The target was bacterial ribosome-binding factor A.

Target sequence: METTRQNKISRLIQKELSEIFLLQTKAMNGVLVSVSAVRISPDMSIARVYLSVFPSEKSQEIVKNINDNMKSIRFELGTRVRHQLRIIPELKFFVDDSLDYVERIDELLKK

Starting nanobody, numbered sequentially along its chain: EVQLVESGGGVVQPGGSLRLSCAASGFRLVAYVMYWYRQAAGIERELIASINILEPPSYVDSVKGRFTISRDNSENTMYLQMNSLRAEDTGLYYCARAPEGQRVVDPNDASAMGYWGQGTLVTVSS

Folding the sequences together gives this model.
Amino acid sequence: METTRQNKISRLIQKELSEIFLLQTKAMNGVLVSVSAVRISPDMSIARVYLSVFPSEKSQEIVKNINDNMKSIRFELGTRVRHQLRIIPELKFFVDDSLDYVERIDELLKK
Amino acid sequence: EVQLVESGGGVVQPGGSLRLSCAASGFRLVAYVMYWYRQAAGIERELIASINILEPPSYVDSVKGRFTISRDNSENTMYLQMNSLRAEDTGLYYCARAPEGQRVVDPNDASAMGYWGQGTLVTVSS
């Protein structure tokens, strides 16, 4: 159970990371990255960020590179939110494969 | 106002090294895909390297293993470390950024870039 402050911070991080990734994908051919969820630790030291990547076959490679660039991403996040957060959490990025789940649900609903 | 200023070019012997800098102002460098191009006499600008936060840096085959692109976010500066330089590396080196609100369709077509520096000259000669 997350507190109201944790929920607000999670939504803020999700919004700002979505904008950061959108700027990058606007300059790239054929790649889309969206932030599916952010789960922040109770002490707000770590944010687990779940990413949906298109095309999905690139998801492991892209998420690995995003983690390799975590310090750069955290730097940009911090610049965007410095008036709202005193401490910017460490970011850890994960593949969200619920897209396959959505496709499976769509198949079940075709009846 | 978006500005890009290259520096660090010079004359170097074959096998030598140079480090180019691209100082950016008017935007945060880390937020965009950034590119290095070079132009030899009588030839169109050639894409040689790119850096972003989503994929590993990319390089044209002729510089792979010799050139390294990097950035320093606190200085808002991109770098190109050039090692094992060859005579064919001689040329004017530019940094570039794509225009706002557009997806770059093909960075090998330099006309797709919206912002350029003035270039820094690299001469590799004995």
């Amino acid at each position: 159970m997350e507190t109201t402050r944790q929920n607000k911070i999670s939504r803020l991080i999700q919004k700002e990371l979505s904008e950061i990734f959108l700027l990058q994908t606007k300059a790239m051919n054929g790649v889309l990255v969206s932030v599916s969820a952010v789960r922040i630790s109770p002490d707000m030291s770590i944010a687990r960020v779940y990413l949906s990547v298109f095309p999905s076959e690139k998801s492991q490679e892209i998420v690995k590179n995003i983690n390799d660039n975590m310090k750069s991403i955290r730097f940009e996040l911090g610049t965007r939110v410095r008036h709202q957060l005193r401490i910017i959490p460490e970011l850890k990025f994960f593949v969200d494969d619920s897209l396959d789940y959505v496709e499976r649900i769509d198949e079940l609903l075709k009846k | 106002e978006v500005q890009l200023v290259e520096s660090g070019g010079g004359v170097v012997q074959p096998g030598g090294s140079l480090r180019l800098s691209c100082a950016a102002s008017g935007f945060r460098l880390v937020a965009y895909v950034m590119y290095w191009y070079r132009q030899a006499a009588g030839i169109e600008r050639e894409l040689i390297a790119s850096i972003n936060i989503l994929e590993p840096p990319s390089y044209v085959d002729s510089v792979k293993g010799r050139f390294t692109i990097s950035r320093d976010n606190s200085e808002n500066t991109m770098y190109l470390q050039m090692n094992s330089l060859r005579a064919e590396d001689t040329g004017l080196y530019y940094c570039a950024r794509a225009p706002e609100g557009q997806r770059v369709v093909d960075p090998n077509d330099a006309s797709a870039m919206g912002y350029w520096g003035q270039g820094t000259l690299v001469t590799v000669s004995s």

All structures and binding effects here were computed, not measured, and are at best plausible estimates.

## Mutant 1

The swaps Val30Tyr, Leu54Trp and Pro56Thr were made in the starting binder, which served as the reference until bettered. Val30 had touched target Gln24, Ser72 and Glu76, Leu54 had nestled among target Phe21, Gln24, Met28, Val33 and Ile66, and Pro56 had met target Asn65. Think of this trio as a predicted downgrade to binding. Trp54 reached target Asn69 and Ile73, the binder shifted, and its Arg28 lost a salt bridge to target Glu76. The added bulk may have displaced the loops.

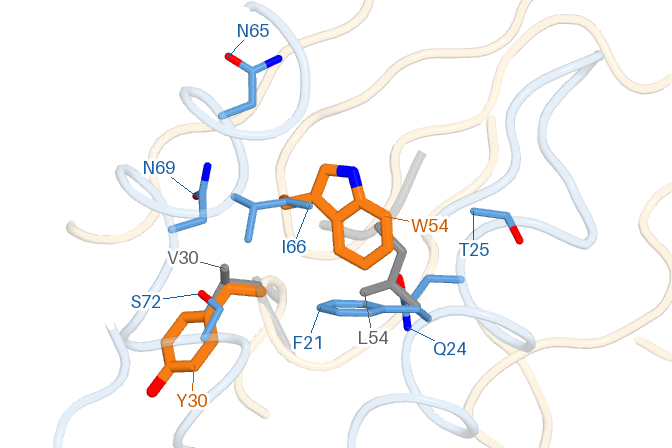
Leu54Trp and Val30Tyr near target Phe21, Gln24 and Ser72, with the old binder laid onto the new pose (old side chains gray, new ones orange, target residues blue). In every panel, a dashed line is a polar contact in that particular model; the description keeps to bonds found in a majority of the models.

## Mutant 2

Arg28Ser removed the binder's salt bridge to target Glu76, and Leu54Lys replaced the leucine beside target Phe21 and Ile66. The predicted effect on binding was strongly negative. Ser28 only grazed Glu76, while Lys54, in a shifted pose, hydrogen-bonded to the backbone of target Val31. Losing an ion pair and putting a charge among hydrophobic residues could both have been costly.

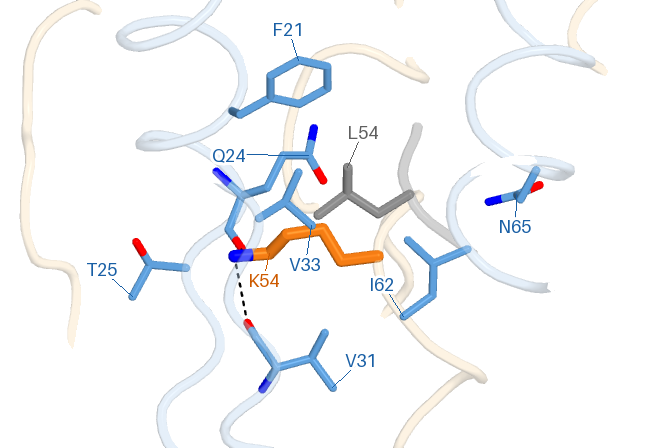
Leu54Lys among target Phe21, Gln24, Val31 and Val33.

## Mutant 3

Gln102Ala trimmed a binder residue that had brushed target Lys26 and Ala27. The best guess from the prediction was that binding was unchanged, so the reference stood. Ala102 still skimmed Lys26, and the glutamine had apparently contributed little.

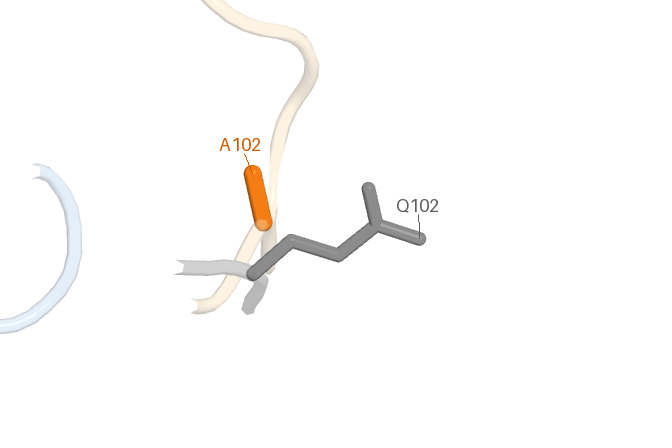
Gln102Ala, with no target residue near enough to draw.

## Mutant 4

Glu55Gly was paired with Gly101Asp. Binder Glu55 had touched target Met28, formed a salt bridge with target Lys58 and made a backbone hydrogen bond to target Asn65; Gly101 had no lasting contact. As a variant of the reference, this mutant was a stronger predicted binder, and it became the new reference. Gly55 made only glancing contacts and Asp101 no steady ones, although binder Val33 now met target Gln24. The contacts did not readily explain the gain, and neither swap could be credited alone.

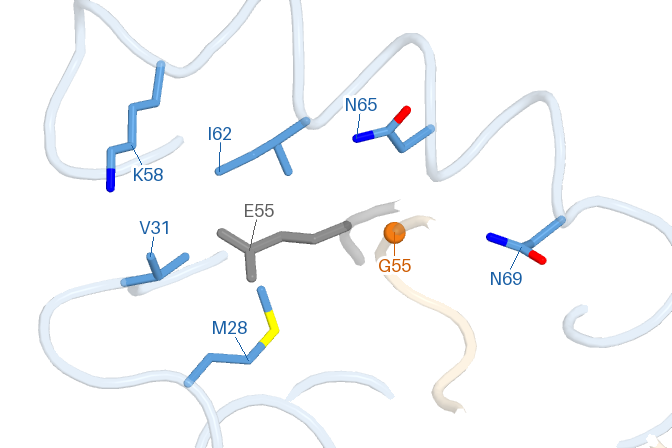
Glu55Gly near target Met28, Lys58, Asn65 and Asn69.

## Mutant 5

Asn52Ser shortened a binder side chain lying at the edge of target Gln24 and Asn69. Where this swap was made, predicted affinity slipped. Serine kept the same faint contacts, leaving the loss unexplained.

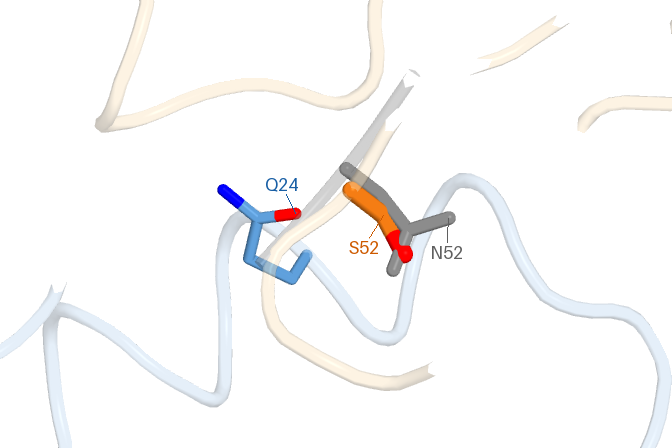
Asn52Ser beside target Gln24.

## Mutant 6

Ile53Gln changed a binder residue that had rested against target Gln24 and Ile73 while its backbone hydrogen-bonded to Gln24 and Asn69. This swap amounted to a severe downgrade in predicted binding. No reliable pose emerged. A polar amide was probably a poor substitute for a hydrocarbon next to Ile73, since burying it means shedding bound water.

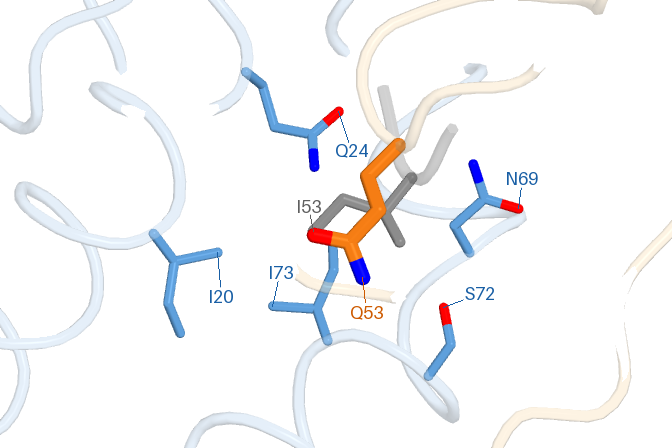
Ile53Gln with target Ile20, Gln24, Asn69 and Ile73.

## Mutant 7

Gly55Leu, Gln102Glu and Val105Glu came together. Binder Gly55 had grazed target Asn65 and Asn69, Gln102 had brushed target Lys26, and Val105 had bonded to Lys26 backbone to backbone. The computed effect on binding was positive, and all three swaps entered the reference. Leu55 lightly touched target Met28 and Ile62, Glu102 stayed near Lys26, and the Glu105 backbone bonded to target Asn29. Binder Val104 took over the bond to Lys26, and binder Tyr32 met target Leu23. Extra nonpolar contact or a better seated CDR3, the third binding loop, might have been responsible.

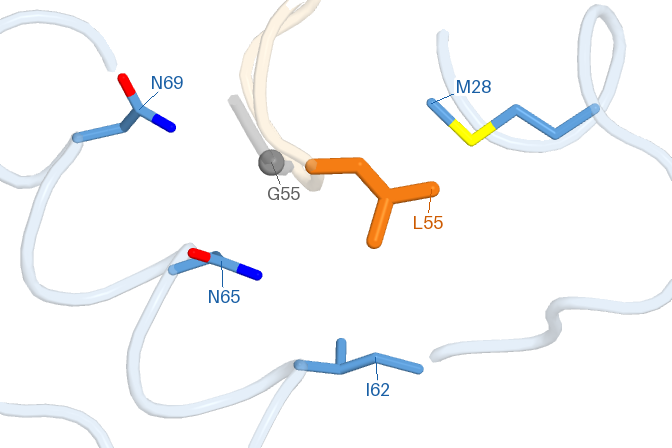
Gly55Leu near target Met28, Ile62, Asn65 and Asn69.

## Mutant 8

Asn52Pro and Ile53Tyr altered neighbors in the binder's CDR2 loop. Asn52 had by now settled against target Met28, and Ile53 still lay on target Gln24 and Ile73. The prediction suggested that the pair greatly weakened binding. The binder could not be placed with confidence. Proline may have distorted the loop, or tyrosine may have been too large for the site.

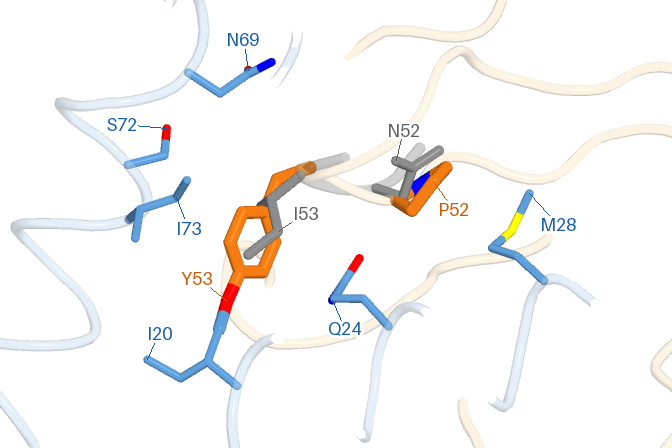
Ile53Tyr and Asn52Pro with target Gln24, Met28, Asn69 and Ile73.

## Mutant 9

Val33Phe and Pro56Tyr introduced aromatic rings where binder Val33 had touched target Gln24 and Ala27, and Pro56 target Asn65. Compared with the reference, this was a far weaker predicted binder. Phe33 lay on target Ala27 and Met28, and Tyr56 hydrogen-bonded to target Lys64 and Asp68. However, backbone hydrogen bonds from binder Ile53 to target Asn69 and from binder Glu100 to target Lys26 disappeared. The rings seemed to gain their contacts at the expense of the existing fit.

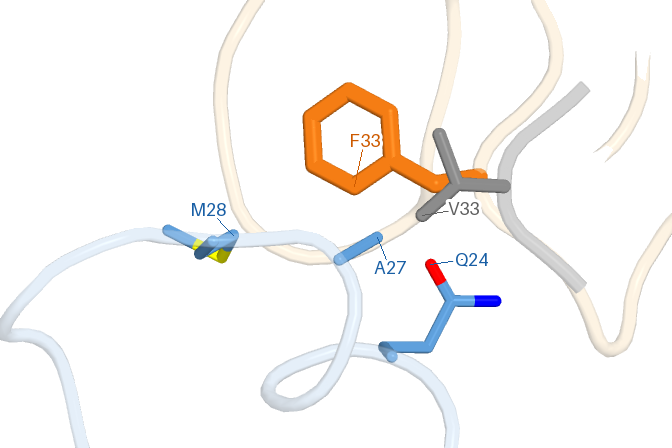
Val33Phe beside target Gln24, Ala27 and Met28.

## Mutant 10

Tyr32Leu exchanged the binder side chain resting on target Leu23. With this swap, predicted affinity climbed, and the mutant became the reference. Leu32 kept the same partner, so no new contact accounted for the gain. Perhaps the smaller, wholly nonpolar side chain fitted Leu23 more comfortably.

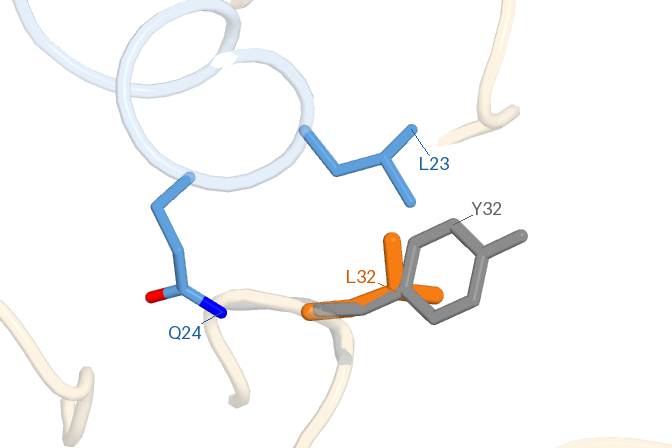
Tyr32Leu beside target Leu23 and Gln24.

## Mutant 11

Leu32Ile, Ile53Trp and Arg103Ile were combined. Binder Leu32 had touched target Leu23, Ile53 had pressed on target Gln24, Asn69 and Ile73, and Arg103 had skimmed target Thr25, Lys26 and Met28. Think of this set as a major downgrade to modelled binding. Trp53 reached target Ile20 and Phe21 but lost the backbone bond to Asn69, Ile32 left Leu23, and Ile103 only brushed Lys26. Binder Val30 also came away from target Ser72 and Glu76. Crowding by tryptophan was a plausible cause, though it was not tested alone.

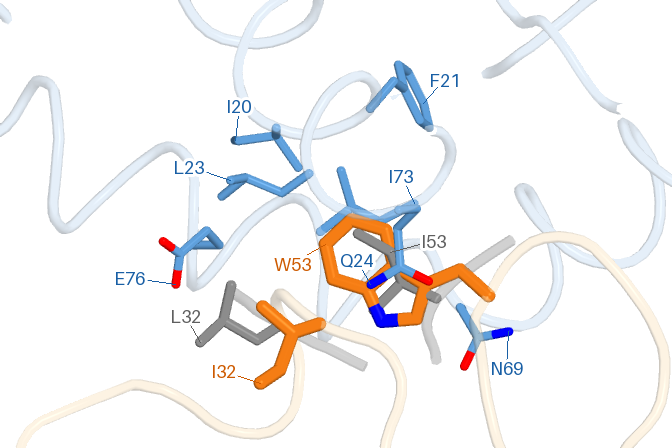
Ile53Trp and Leu32Ile among target Ile20, Phe21, Leu23 and Ile73.

## Mutant 12

Leu54Asp came with Glu100Asp and Arg103Tyr. Binder Leu54 had sat among target Phe21, Gln24, Met28 and Ile66, while the other two had hovered near target Lys26. The expected effect on binding was sharply negative. The binder adopted a different pose, with Asp100 pairing with target Arg5, Tyr103 lying on target Lys8 and Ile9, and Asp54 holding no steady contact. As with lysine earlier, the hydrophobic patch probably disfavored a charge at position 54.

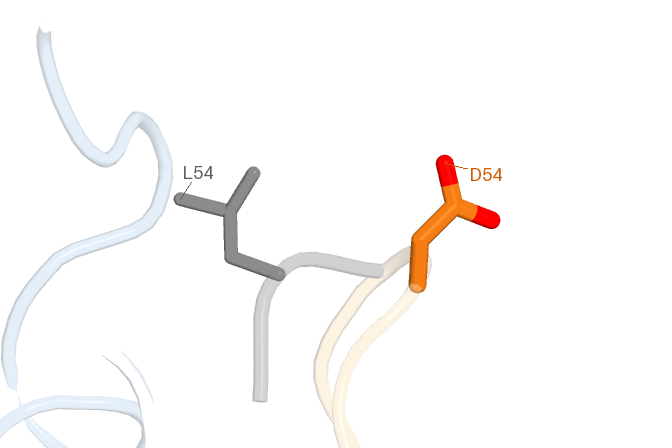
Leu54Asp, with the old binder laid onto the new pose and no target residue near enough to draw.

## Mutant 13

Leu32Tyr and Leu55Glu restored two starting residues in place of binder leucines that had touched target Leu23 and Ile62, respectively. The computed guess was that this weakened binding. Tyr32 retained Leu23, and Glu55 turned to target Met28. Because Tyr32 alone had already fared worse than leucine, the share owed to Glu55 remained uncertain.

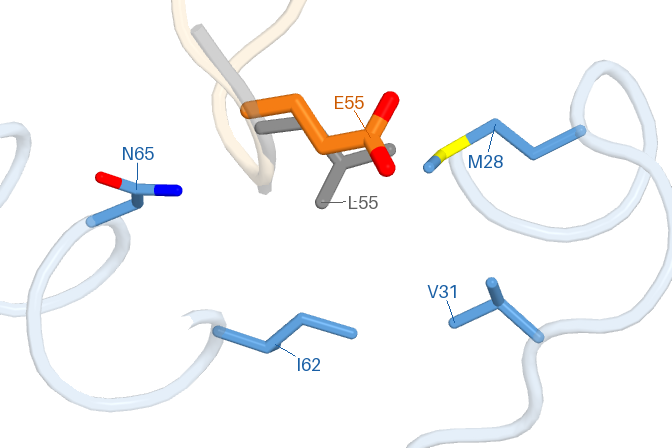
Leu55Glu near target Met28, Val31, Ile62 and Asn65.

## Mutant 14

The next swaps were Arg28Thr, Asn52Ser and Gly114Ala. Binder Arg28 had paired with target Glu76 and touched target Thr79, Asn52 had met target Met28, and Gly114 had no regular partner. This variant of the reference was predicted to be a weaker binder. Thr28 touched Glu76 but could not form a salt bridge, Ser52 only grazed Met28, and Ala114 stayed clear. The missing ion pair may have mattered, but Asn52Ser had already been unfavorable by itself.

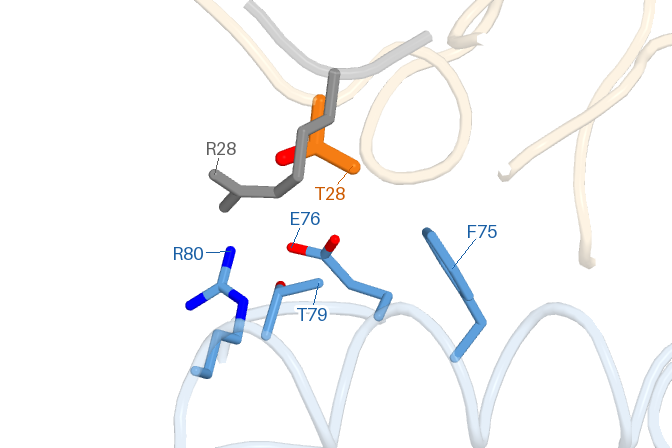
Arg28Thr near target Phe75, Glu76, Thr79 and Arg80.

## Mutant 15

Tyr35Gly, Glu100Ile and Asp101His changed peripheral binder residues: Tyr35 had brushed target Ala27, and both acids had brushed target Lys26. Where these swaps were made, modelled affinity fell. Ile100 gained a backbone hydrogen bond to Lys26, Gly35 and His101 had no lasting contacts, and binder Ile53 stopped packing against target Asn69. Removing the tyrosine ring may have left the loops less well supported.

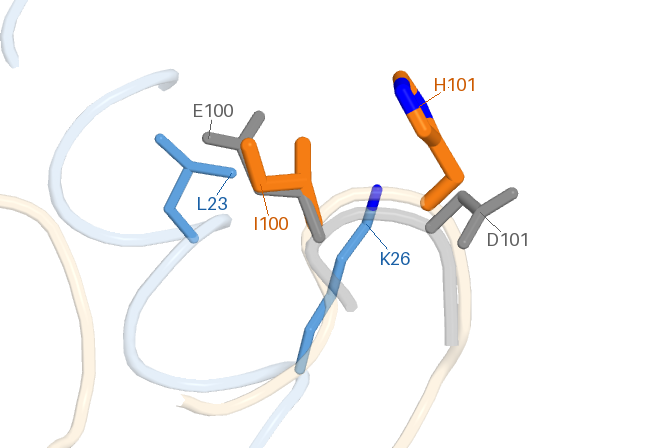
Glu100Ile and Asp101His near target Leu23 and Lys26.

## Mutant 16

Ala31Asn was paired with Leu54Tyr. The backbone of binder Ala31 had bonded to target Gln24, and Leu54 had occupied the patch around target Phe21. The pair counted as a downgrade to predicted binding. Asn31 added a hydrogen bond to target Glu76, and Tyr54 spread across the patch, bonding to target Thr25 and the Phe21 backbone. Yet binder Arg28 lost its hold on target Glu76 and Thr79, which may have outweighed those gains.

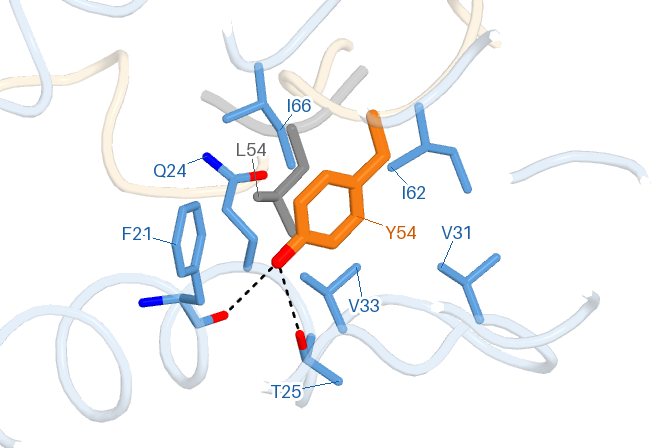
Leu54Tyr among target Phe21, Thr25, Val33 and Ile66.

## Mutant 17

Ala31Gly and Asp101Glu altered one binder residue whose backbone had bonded to target Gln24 and another that had skimmed target Lys26. The predicted effect on binding was neutral, and the reference was retained. Both contacts persisted, suggesting that the alanine's methyl group was dispensable.

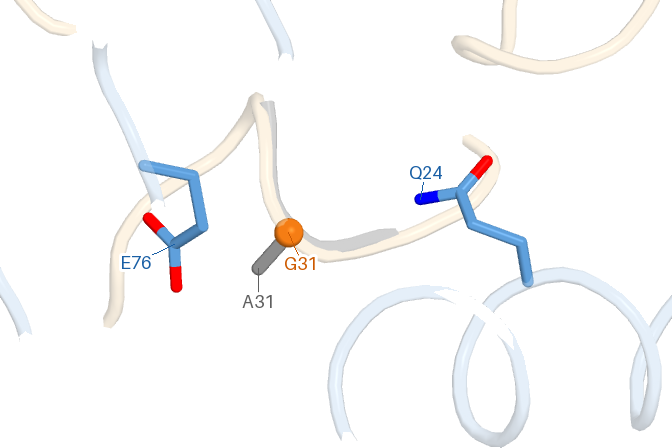
Ala31Gly near target Gln24 and Glu76.

## Mutant 18

Ala31Thr and Glu105Val replaced binder residues whose backbones had bonded to target Gln24 and Asn29, respectively. Judging by the prediction, the pair weakened binding greatly. Both bonds survived and Thr31 touched target Glu76, but binder Arg71 lost a hydrogen bond to target Ser72. These modest changes did not explain so large a loss or show which swap caused it.

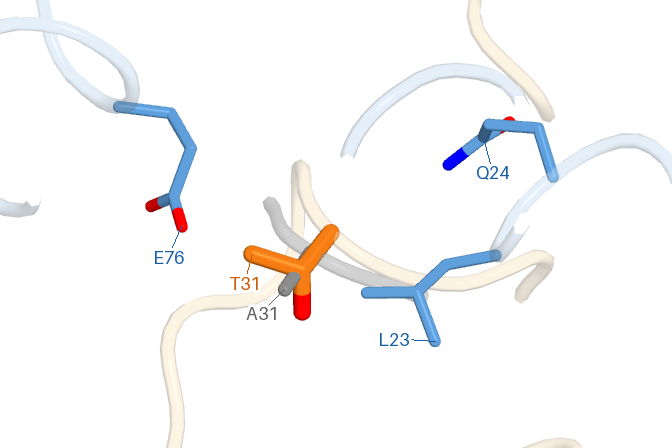
Ala31Thr near target Leu23, Gln24 and Glu76.

## Mutant 19

Leu54Tyr was now made alone, replacing the binder leucine set against target Phe21, Gln24, Met28 and Ile66. As a variant of the reference, it was a weaker predicted binder. Tyr54 again touched more of the target and bonded to Thr25 and the Phe21 backbone there, and binder Arg28 again lost its salt bridge to target Glu76. That loss therefore did not require Asn31. The larger ring probably nudged the binder enough to disturb another part of the interface.

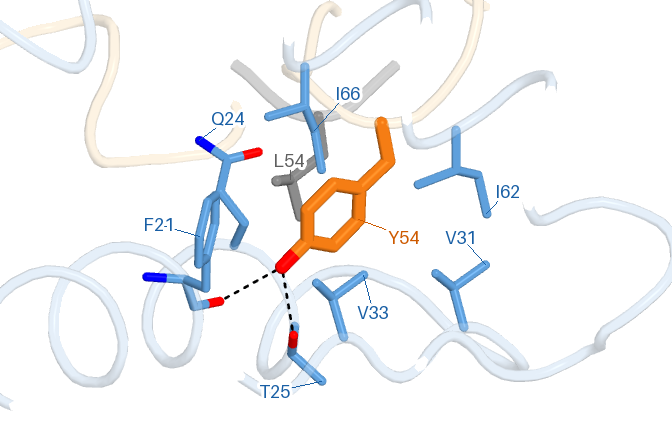
Leu54Tyr with target Phe21, Gln24, Thr25 and Ile62.

## The resulting design

The best design was mutant 10, which carried Tyr32Leu, Glu55Leu, Gly101Asp, Gln102Glu and Val105Glu relative to the start and was predicted to bind far better.

Final sequence: EVQLVESGGGVVQPGGSLRLSCAASGFRLVALVMYWYRQAAGIERELIASINILLPPSYVDSVKGRFTISRDNSENTMYLQMNSLRAEDTGLYYCARAPEDERVEDPNDASAMGYWGQGTLVTVSS

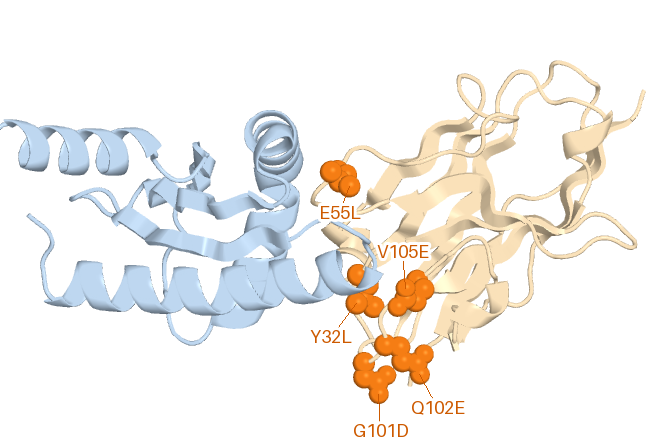
The whole final complex, with the target pale blue, the binder pale orange and the side chains that differ from the start as orange spheres.

The predictions favored an interface centered on medium-sized aliphatic side chains: binder Ile53 against target Gln24 and Ile73, and binder Leu54 among target Phe21, Met28 and Ile66. Around these, they preferred leucine to tyrosine at binder position 32, facing target Leu23, and asparagine to serine at 52. Binder Leu55 beside target Ile62 and binder Arg28 paired with target Glu76 also appeared useful, although neither was varied alone.

Backbone hydrogen bonds tied binder positions 30, 31 and 53 to target Gln24, 53 to target Asn69, and 104 and 105 to target Lys26 and Asn29. A small residue sufficed at 31, and 102 tolerated change.

The predictions argued against glutamine at binder position 53 and tyrosine at 54. Less directly, from combined swaps, they disfavored a charge or tryptophan at 54 and aromatic rings at 30, 33, 53 or 56. Larger residues often added local contacts while breaking others, so the favored side chain was one that filled its site and left the surrounding bonds intact.